# Mutational analysis of a minibinder against the phage tail assembly chaperone TAC

Target, phage tail assembly chaperone protein (TAC): MQILKISIPELDKKPFQVPTSNKNVKEMYRYQLAVATLTNNITDENYAEQSLKLMDTSFDYLKDVLKLTDKQIKIIDEEMDLDGMQKIINKVSARLMGMSEEEADSLDSEETEAGE

Starting minibinder, 90 residues: NEYENMTPEEKKVAEEVREIAKQLRALMRALDKDPNFEEDAKAVLDYFFDAANDPRLTEKQRQRIWFLIARLAAKLAIRMIRQKAKKHAQ

Folding the sequences together gives this model.
Amino acid sequence: MQILKISIPELDKKPFQVPTSNKNVKEMYRYQLAVATLTNNITDENYAEQSLKLMDTSFDYLKDVLKLTDKQIKIIDEEMDLDGMQKIINKVSARLMGMSEEEADSLDSEETEAGE
Amino acid sequence: NEYENMTPEEKKVAEEVREIAKQLRALMRALDKDPNFEEDAKAVLDYFFDAANDPRLTEKQRQRIWFLIARLAAKLAIRMIRQKAKKHAQ
């Protein structure tokens, strides 16, 4: 079982230690299914509730995998928006599925340039 | 090298997975300008859910497709929530 070092300088100067355990891989799958299901159910009537659910689902995933401290949760809660949370989630998920840290850091660049 | 050691059937599946990934990325870009993106996004997600359940996929290929599906779904959810919140505030 490999232990990943994941650098998220917004949350901690030291890299997070993330085992590629079945538990962490299952948390990633649980997040992926939850966000896909949530997206299918968003309506004009429930979008505020779904926004809270998206935030809660995203926090649960990051907290369980990164073992976030209360201070780190507060940073995410007070200094980031949903886009900022998504960047962290995408990096963590990319690393868990086997991408290198350099590859995981380049996800936004790939999205912008891959259209060519 | 992994690709070159594949059977013809495995190469065909790998090419289909690359095409799916290309379509997902193209859709993420196109939906910024789609006035009906909510309906189109839901239909597209259903299509890619079916693709992710293809029994021919390796576990690694399935993980890759689900990673892209989740990125698309999160981007769409955030955009839909913001658009609906903006409309409500008007």

The site comprises helical TAC surfaces at Tyr29–Asn40, Tyr47–Ser51 and Leu82–Met97, with loop residues including Ile42, Asp44 and Leu107. Binder helix 3 runs along it from Gln63 to His88, and helix 2 lies beside target Ala36, Thr39 and Asn40. All structures and binding effects are computed, not measured, and may be mistaken.

Each mutant is made from and compared with the reference, the best design so far, initially the starting minibinder.

## F49Y/F67L

With F49Y/F67L introduced, predicted affinity falls sharply. Binder Phe49 rests against target Ala36, which tyrosine only grazes. Binder Leu67 keeps target Ser93, Ala94 and Met97 and adds Met99, but loses Asn90 and Leu107. Leucine may fill this patch less well than a flat ring, although the two mutations are not separated here.

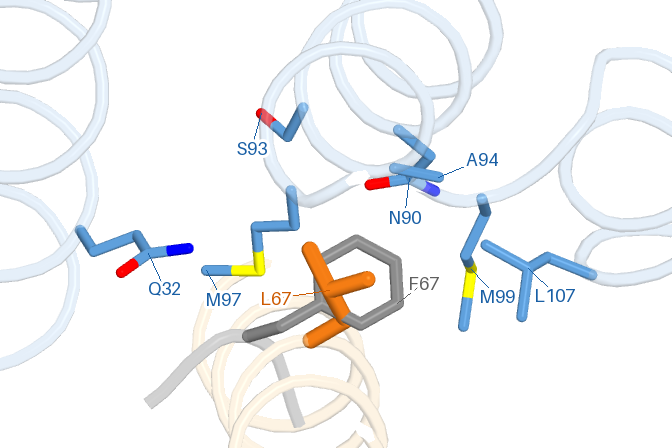
F67L near target Ser93, Ala94, Met97 and Leu107, with the old side chain in gray, the new one in orange and target residues in blue. The close-ups each come from a single predicted structure, whose polar contacts are dashed; the text counts only contacts that most of the models share.

## A74E

A74E on the binder brings predicted binding down relative to the reference. Ala74 touches target Gln86, whereas glutamate also reaches target Val35 and hydrogen-bonds to Tyr31. The cost of stripping water from a carboxylate in this partly apolar space probably outweighs the added contacts.

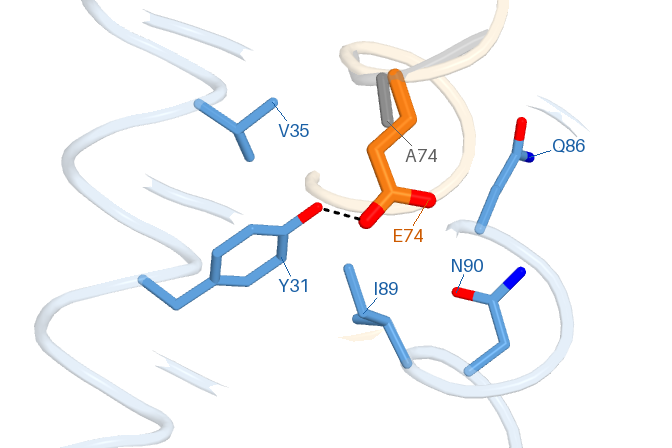
A74E among target Tyr31, Val35 and Gln86.

## W66Y/F67L

With W66Y/F67L applied, binding is expected to be greatly reduced. Binder Trp66 lies across target Gln32 and Leu33, while the smaller tyrosine finds no lasting partner. Binder Leu67 again gives up target Asn90 and Leu107. Shrinking these neighboring side chains plausibly loosens this end of helix 3, and either mutation could contribute.

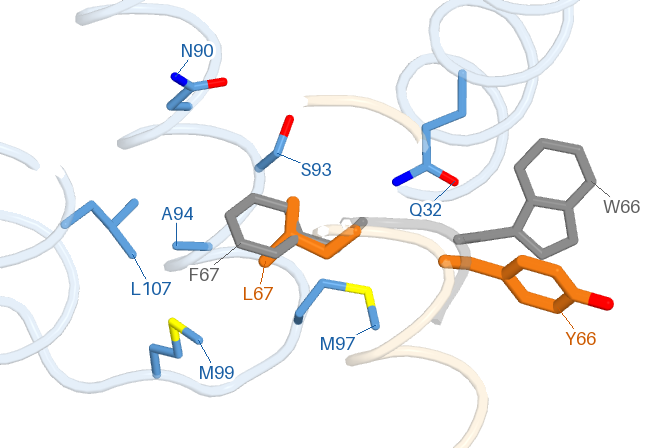
W66Y/F67L with target Gln32, Asn90, Met97 and Leu107.

## K75H

In the K75H mutant, predicted recognition of TAC is intact. The salt bridge from binder Lys75 to target Glu111 disappears, and histidine makes no persistent contact in its place. The ion pair seems to contribute little, as is common where water competes for charges. The reference is unchanged.

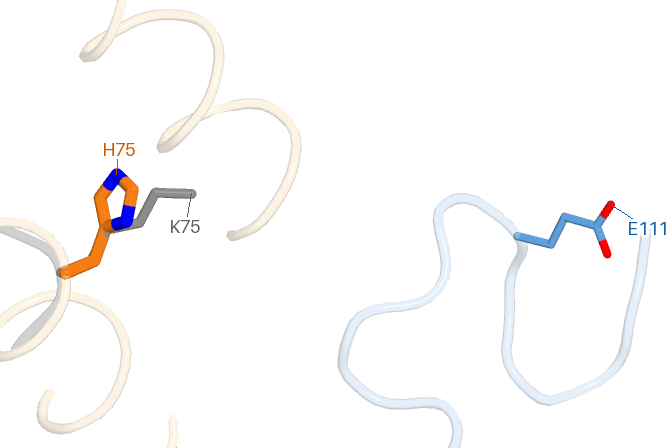
K75H and target Glu111.

## A73V/A77I

Carrying A73V/A77I, the modelled complex appears much less stable than the reference. Both binder alanines sit against target Thr39, Ala73 through a backbone hydrogen bond that Val73 lacks. Binder Ile77 reaches target Leu38, Ile42, Ser51 and Leu54, but the binder shifts, and its Ile81 and Lys84 leave target Ile42. The added bulk probably prevents the helices from approaching as before.

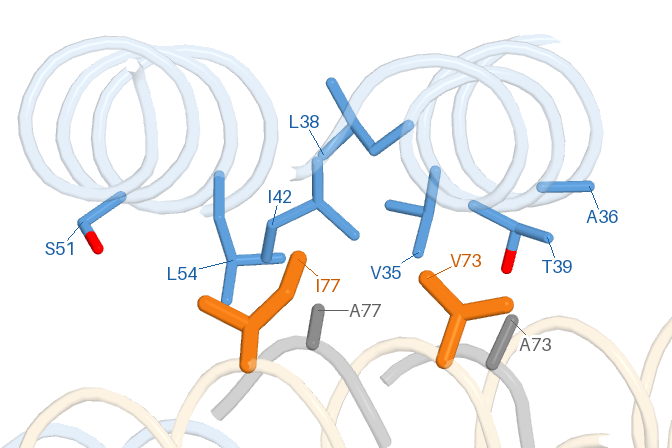
A73V/A77I facing target Val35, Leu38, Thr39 and Ile42.

## K84M

As a result of K84M, predicted affinity is gained. Methionine keeps the lysine's contacts with target Ile42, Thr43, Asp44 and Tyr47, apart from the Asp44 salt bridge, and binder His88 now hydrogen-bonds to that aspartate. The benefit may come from this local rearrangement as much as from the uncharged side chain. K84M becomes the reference.

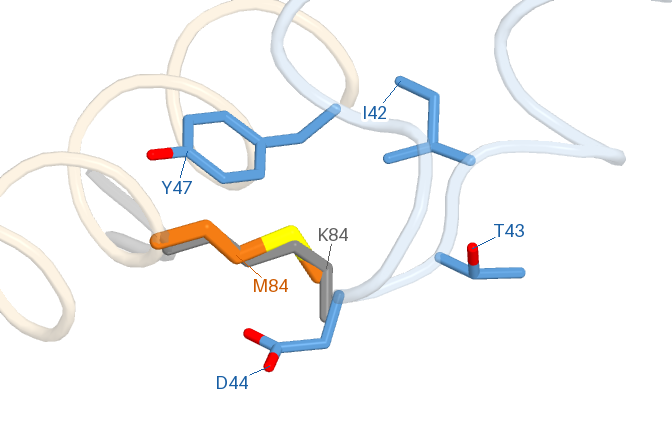
K84M beside target Ile42, Thr43, Asp44 and Tyr47.

## W66F/R71K

With W66F/R71K introduced, computed affinity drops steeply. Binder Trp66 spans target Gln32, Leu33 and Ala36, but phenylalanine merely brushes Gln32. Binder Lys71 preserves the salt bridge to target Glu111 yet loses Leu107. Retaining aromaticity and charge is thus insufficient, suggesting that the size or shape of one or both original side chains matters.

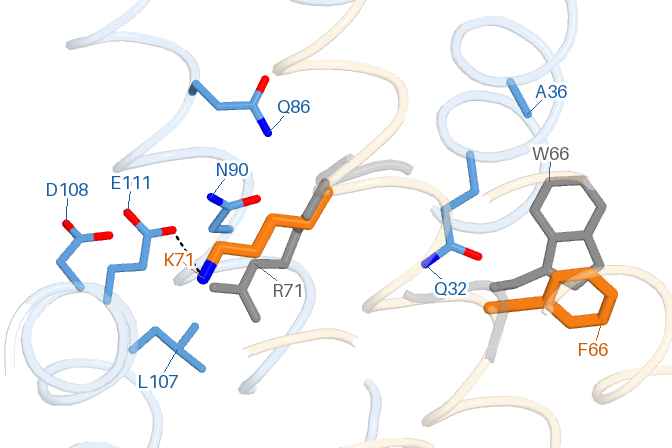
W66F/R71K with target Gln32, Ala36, Leu107 and Glu111.

## F67H

F67H on the binder puts predicted binding far below the reference. Phe67 covers target Ser93, Ala94, Met97 and Leu107. The mutant cannot be placed reliably on TAC, so its contacts are unknown, but a smaller, polar ring is presumably a poor match for this largely apolar patch.

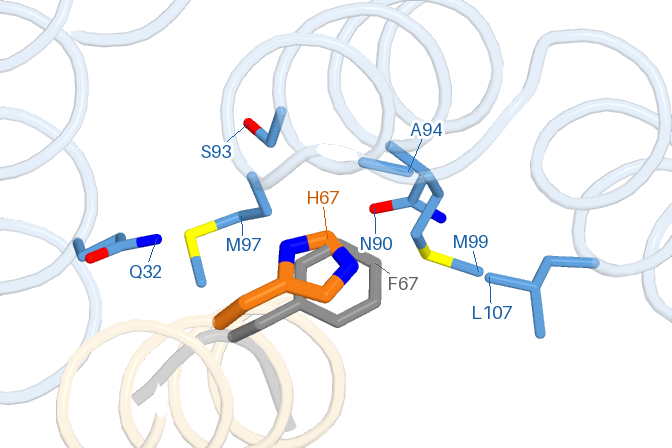
F67H with target Ser93, Ala94, Met97 and Leu107.

## R25E/R82S

With R25E/R82S applied, binding is predicted to weaken. Binder Arg25, in helix 1, pairs with target Glu110, and binder Arg82 with target Asp81 and Asp83. Glu25 only skims target Leu107, and Ser82 has no regular partner. Losing positive charge and adding a carboxylate near acidic surfaces is a likely cause, though the share of each mutation is unknown.

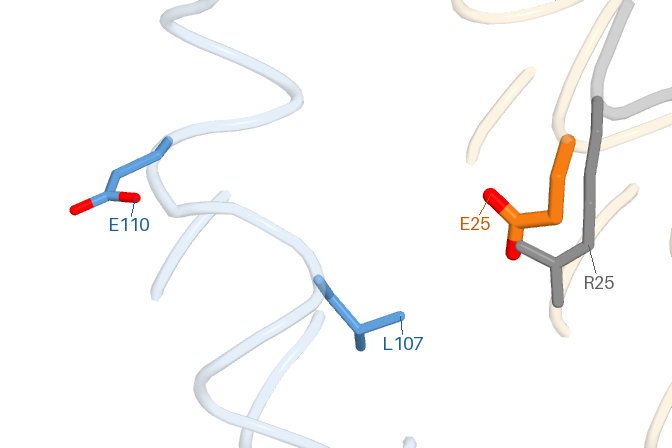
R25E near target Leu107 and Glu110.

## A41P/H88K

In the A41P/H88K mutant, predicted recognition is better. Binder Ala41 makes no sustained contact, whereas proline at this helix 2 position meets target Thr39 and Ile42. Binder Lys88 stays against target Tyr47 but lacks the histidine's hydrogen bond to Asp44. The new apolar contact may help, but neither mutation is tested alone. Both join K84M in the reference.

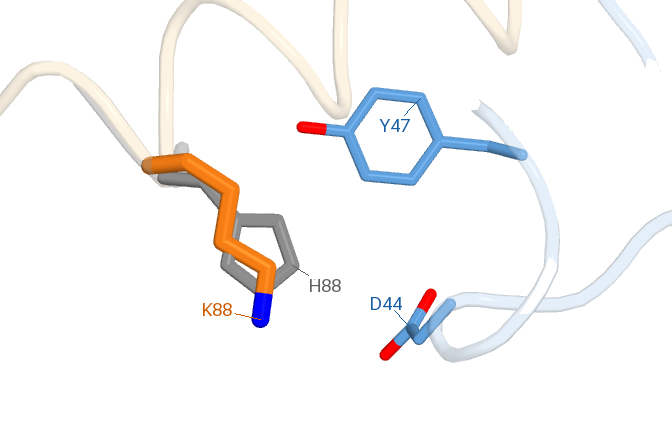
H88K beside target Asp44 and Tyr47.

## F67L/M84K

Carrying F67L/M84K, the complex is predicted to be far less stable than the reference. Binder Leu67 retains target Ser93 and Ala94 but loses Met97 and Leu107. Binder Lys84 recovers target Ile42, Thr43 and the Asp44 salt bridge, so the contacts point to position 67 as the likelier cause.

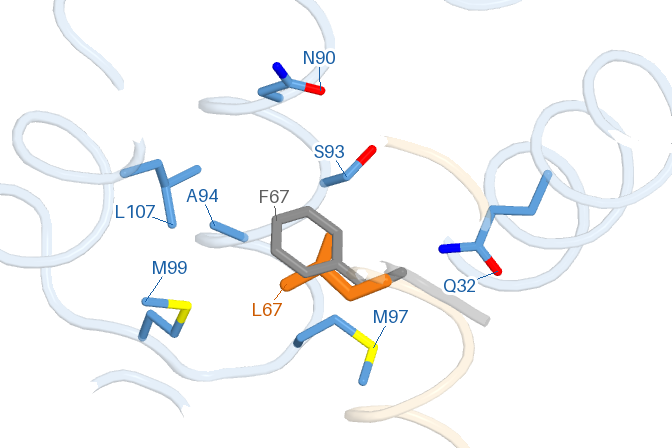
F67L among target Ser93, Ala94, Met97 and Leu107.

## M84Y

As a result of M84Y, predicted affinity is neither gained nor lost. In the current reference, binder Met84 touches target Asp44 and Tyr47, and tyrosine adds Ile42 and Thr43. Binder Pro41 and Phe49 meanwhile part from target Thr39 and Asn40, respectively, which may offset the wider coverage. Met84 is retained.

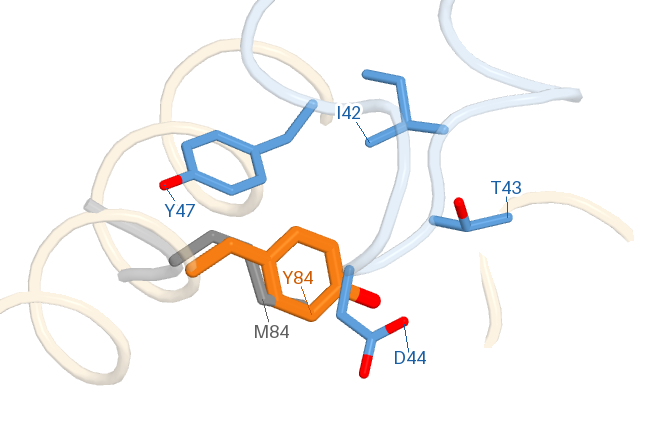
M84Y with target Ile42, Thr43, Asp44 and Tyr47.

## M84K

With M84K introduced, computed affinity holds steady. Lysine regains target Ile42, Thr43 and the salt bridge to Asp44. The earlier advantage of methionine therefore seems to depend on context, perhaps on binder His88, which has since been replaced. This result also implicates F67L in the F67L/M84K loss. The reference keeps Met84.

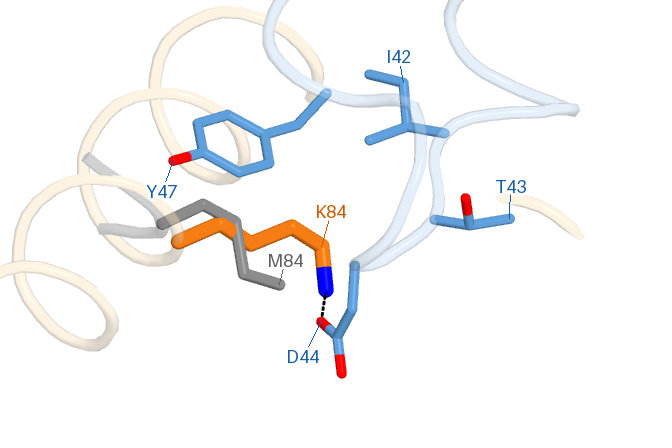
M84K alongside target Ile42, Thr43, Asp44 and Tyr47.

## Q63E

Q63E on the binder leaves predicted binding level with the reference. Glutamate preserves the glutamine's hydrogen bond to target Tyr29 and also lies against that ring and target Met97. Either side chain can accept a hydrogen bond from a hydroxyl, which may explain the tolerance. Gln63 stays.

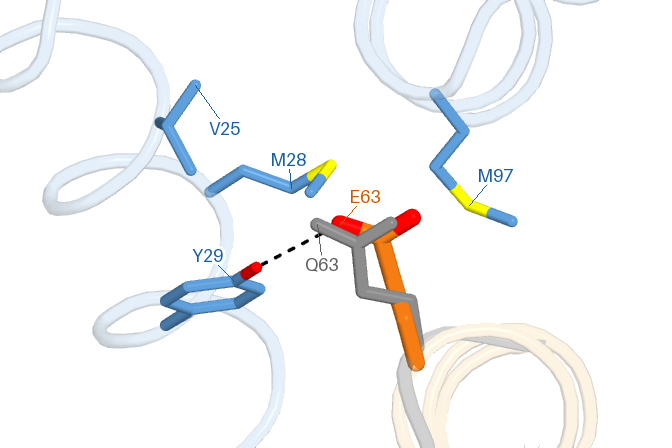
Q63E near target Tyr29 and Met97.

## F67L

With F67L applied alone, binding is expected to be strongly reduced. Leucine contacts target Ser93 and Ala94 but not Met97 or Leu107, and binder Pro41, Phe49 and Trp66 also lose contacts. F67L is thus sufficient for a large predicted loss. The phenyl ring probably both fills its own patch and helps seat the rest of the binder.

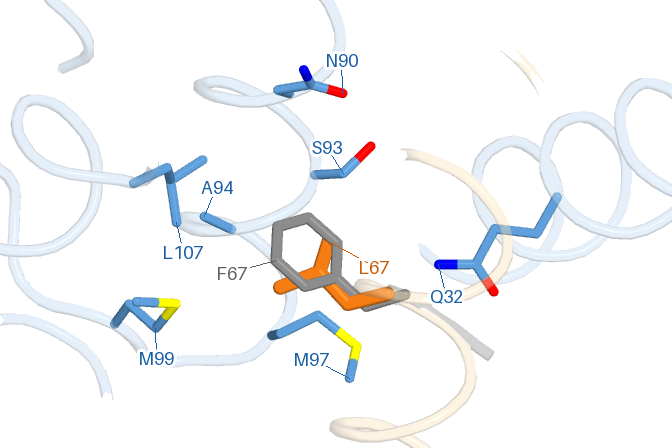
F67L facing target Ser93, Ala94, Met97 and Leu107.

## R64Y/A73E

In the R64Y/A73E mutant, modelled recognition is much poorer. Binder residue 64 scarcely meets TAC as either arginine or tyrosine. Binder Glu73 keeps the backbone hydrogen bond to target Thr39 but no longer nestles against it, and binder Pro41 and Leu45 also lose that threonine. A large, charged group at this close approach is the more plausible cause, although it is not isolated.

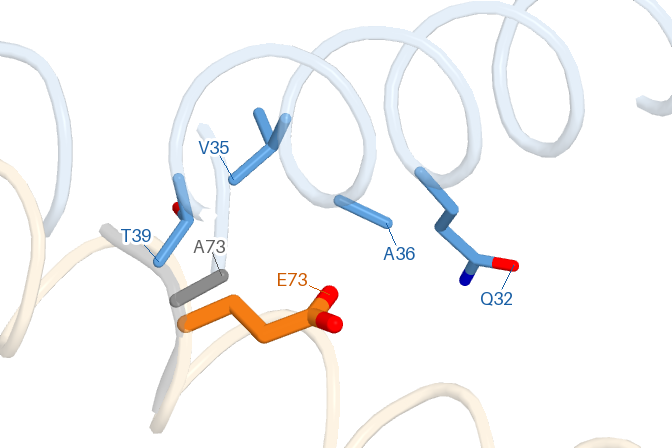
A73E with target Val35, Ala36 and Thr39.

## R29K

Carrying R29K, the modelled complex appears as stable as the reference. Binder Arg29 forms a salt bridge with target Glu113, while lysine has no consistent partner. This pairing near the target's C terminus seems dispensable, at least while the positive charge remains. The mutation is not carried forward.

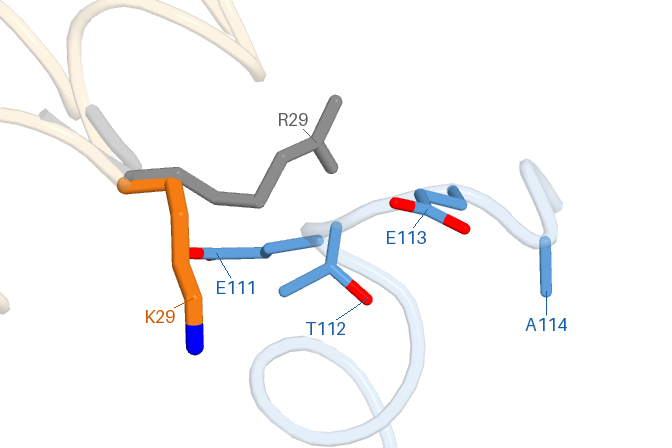
R29K near target Glu111 and Glu113.

## R82N/A85R

R82N/A85R results in no appreciable gain or loss of predicted affinity. Binder Asn82 forfeits the salt bridges to target Asp81 and Asp83. Binder Arg85 hydrogen-bonds to target Ser51, whereas alanine only grazes Tyr47. The effects may cancel, or both may be small. Neither mutation is kept.

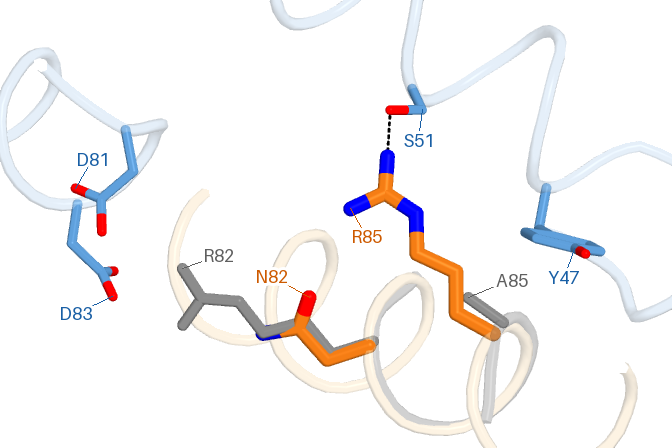
R82N/A85R with target Tyr47, Ser51, Asp81 and Asp83.

## R25Y/K88E

With R25Y/K88E introduced, predicted affinity is essentially unchanged. Binder Tyr25 exchanges the arginine's salt bridge to target Glu116 for a hydrogen bond to Glu110. Binder Glu88 remains against target Tyr47 and hydrogen-bonds to it. New polar contacts may compensate for the lost positive charges, and the reference stands.

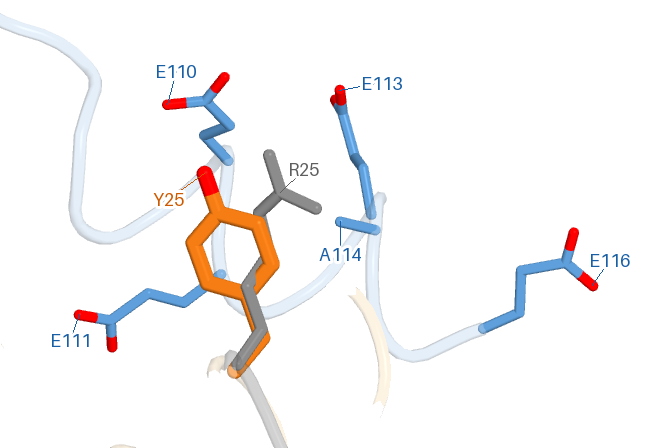
R25Y near target Glu110, Glu111, Ala114 and Glu116.

## A41P/K84M/H88K and the preferences of the site

The best design carries A41P/K84M/H88K. It is predicted to bind far better than the starting minibinder, and its interface is modelled with confidence.

Final sequence: NEYENMTPEEKKVAEEVREIAKQLRALMRALDKDPNFEEDPKAVLDYFFDAANDPRLTEKQRQRIWFLIARLAAKLAIRMIRQMAKKKAQ

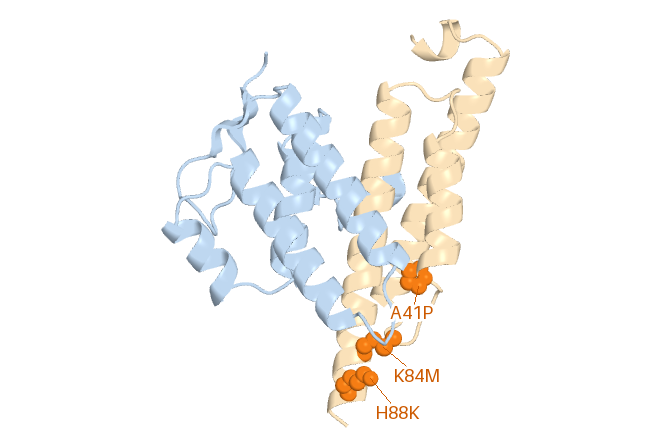
The final complex, with TAC in pale blue, the binder in pale orange and the A41P/K84M/H88K side chains as orange spheres.

The predictions favor a binder whose helix 3 presents large aromatic side chains followed by small ones. The clearest preference is for Phe67 against target Ser93, Ala94, Met97 and Leu107, where leucine and histidine are each very costly. Binder Trp66 over target Gln32, Leu33 and Ala36, and binder Arg71 beside target Asn90 and Leu107, also appear worth keeping, although that evidence comes from double mutants. Alanine is favored at binder positions 73, 74 and 77, facing target Ala36, Thr39 and Gln86, with only position 74 tested alone.

Around target Thr39–Tyr47, the predictions favor binder Pro41 and Lys88 introduced together. In that background, position 84 accepts methionine, lysine or tyrosine, all long enough to lie along target Asp44 and Tyr47. Binder position 63 accepts glutamine or glutamate as a partner for target Tyr29, and several salt bridges can be lost or exchanged at little predicted cost.

The changes to avoid are smaller or more polar replacements for the aromatic pair, bulk or charge in the alanine stretch, and an acid at binder position 25 combined with loss of Arg82. At this site, a side chain that reaches more of TAC does not necessarily improve predicted binding.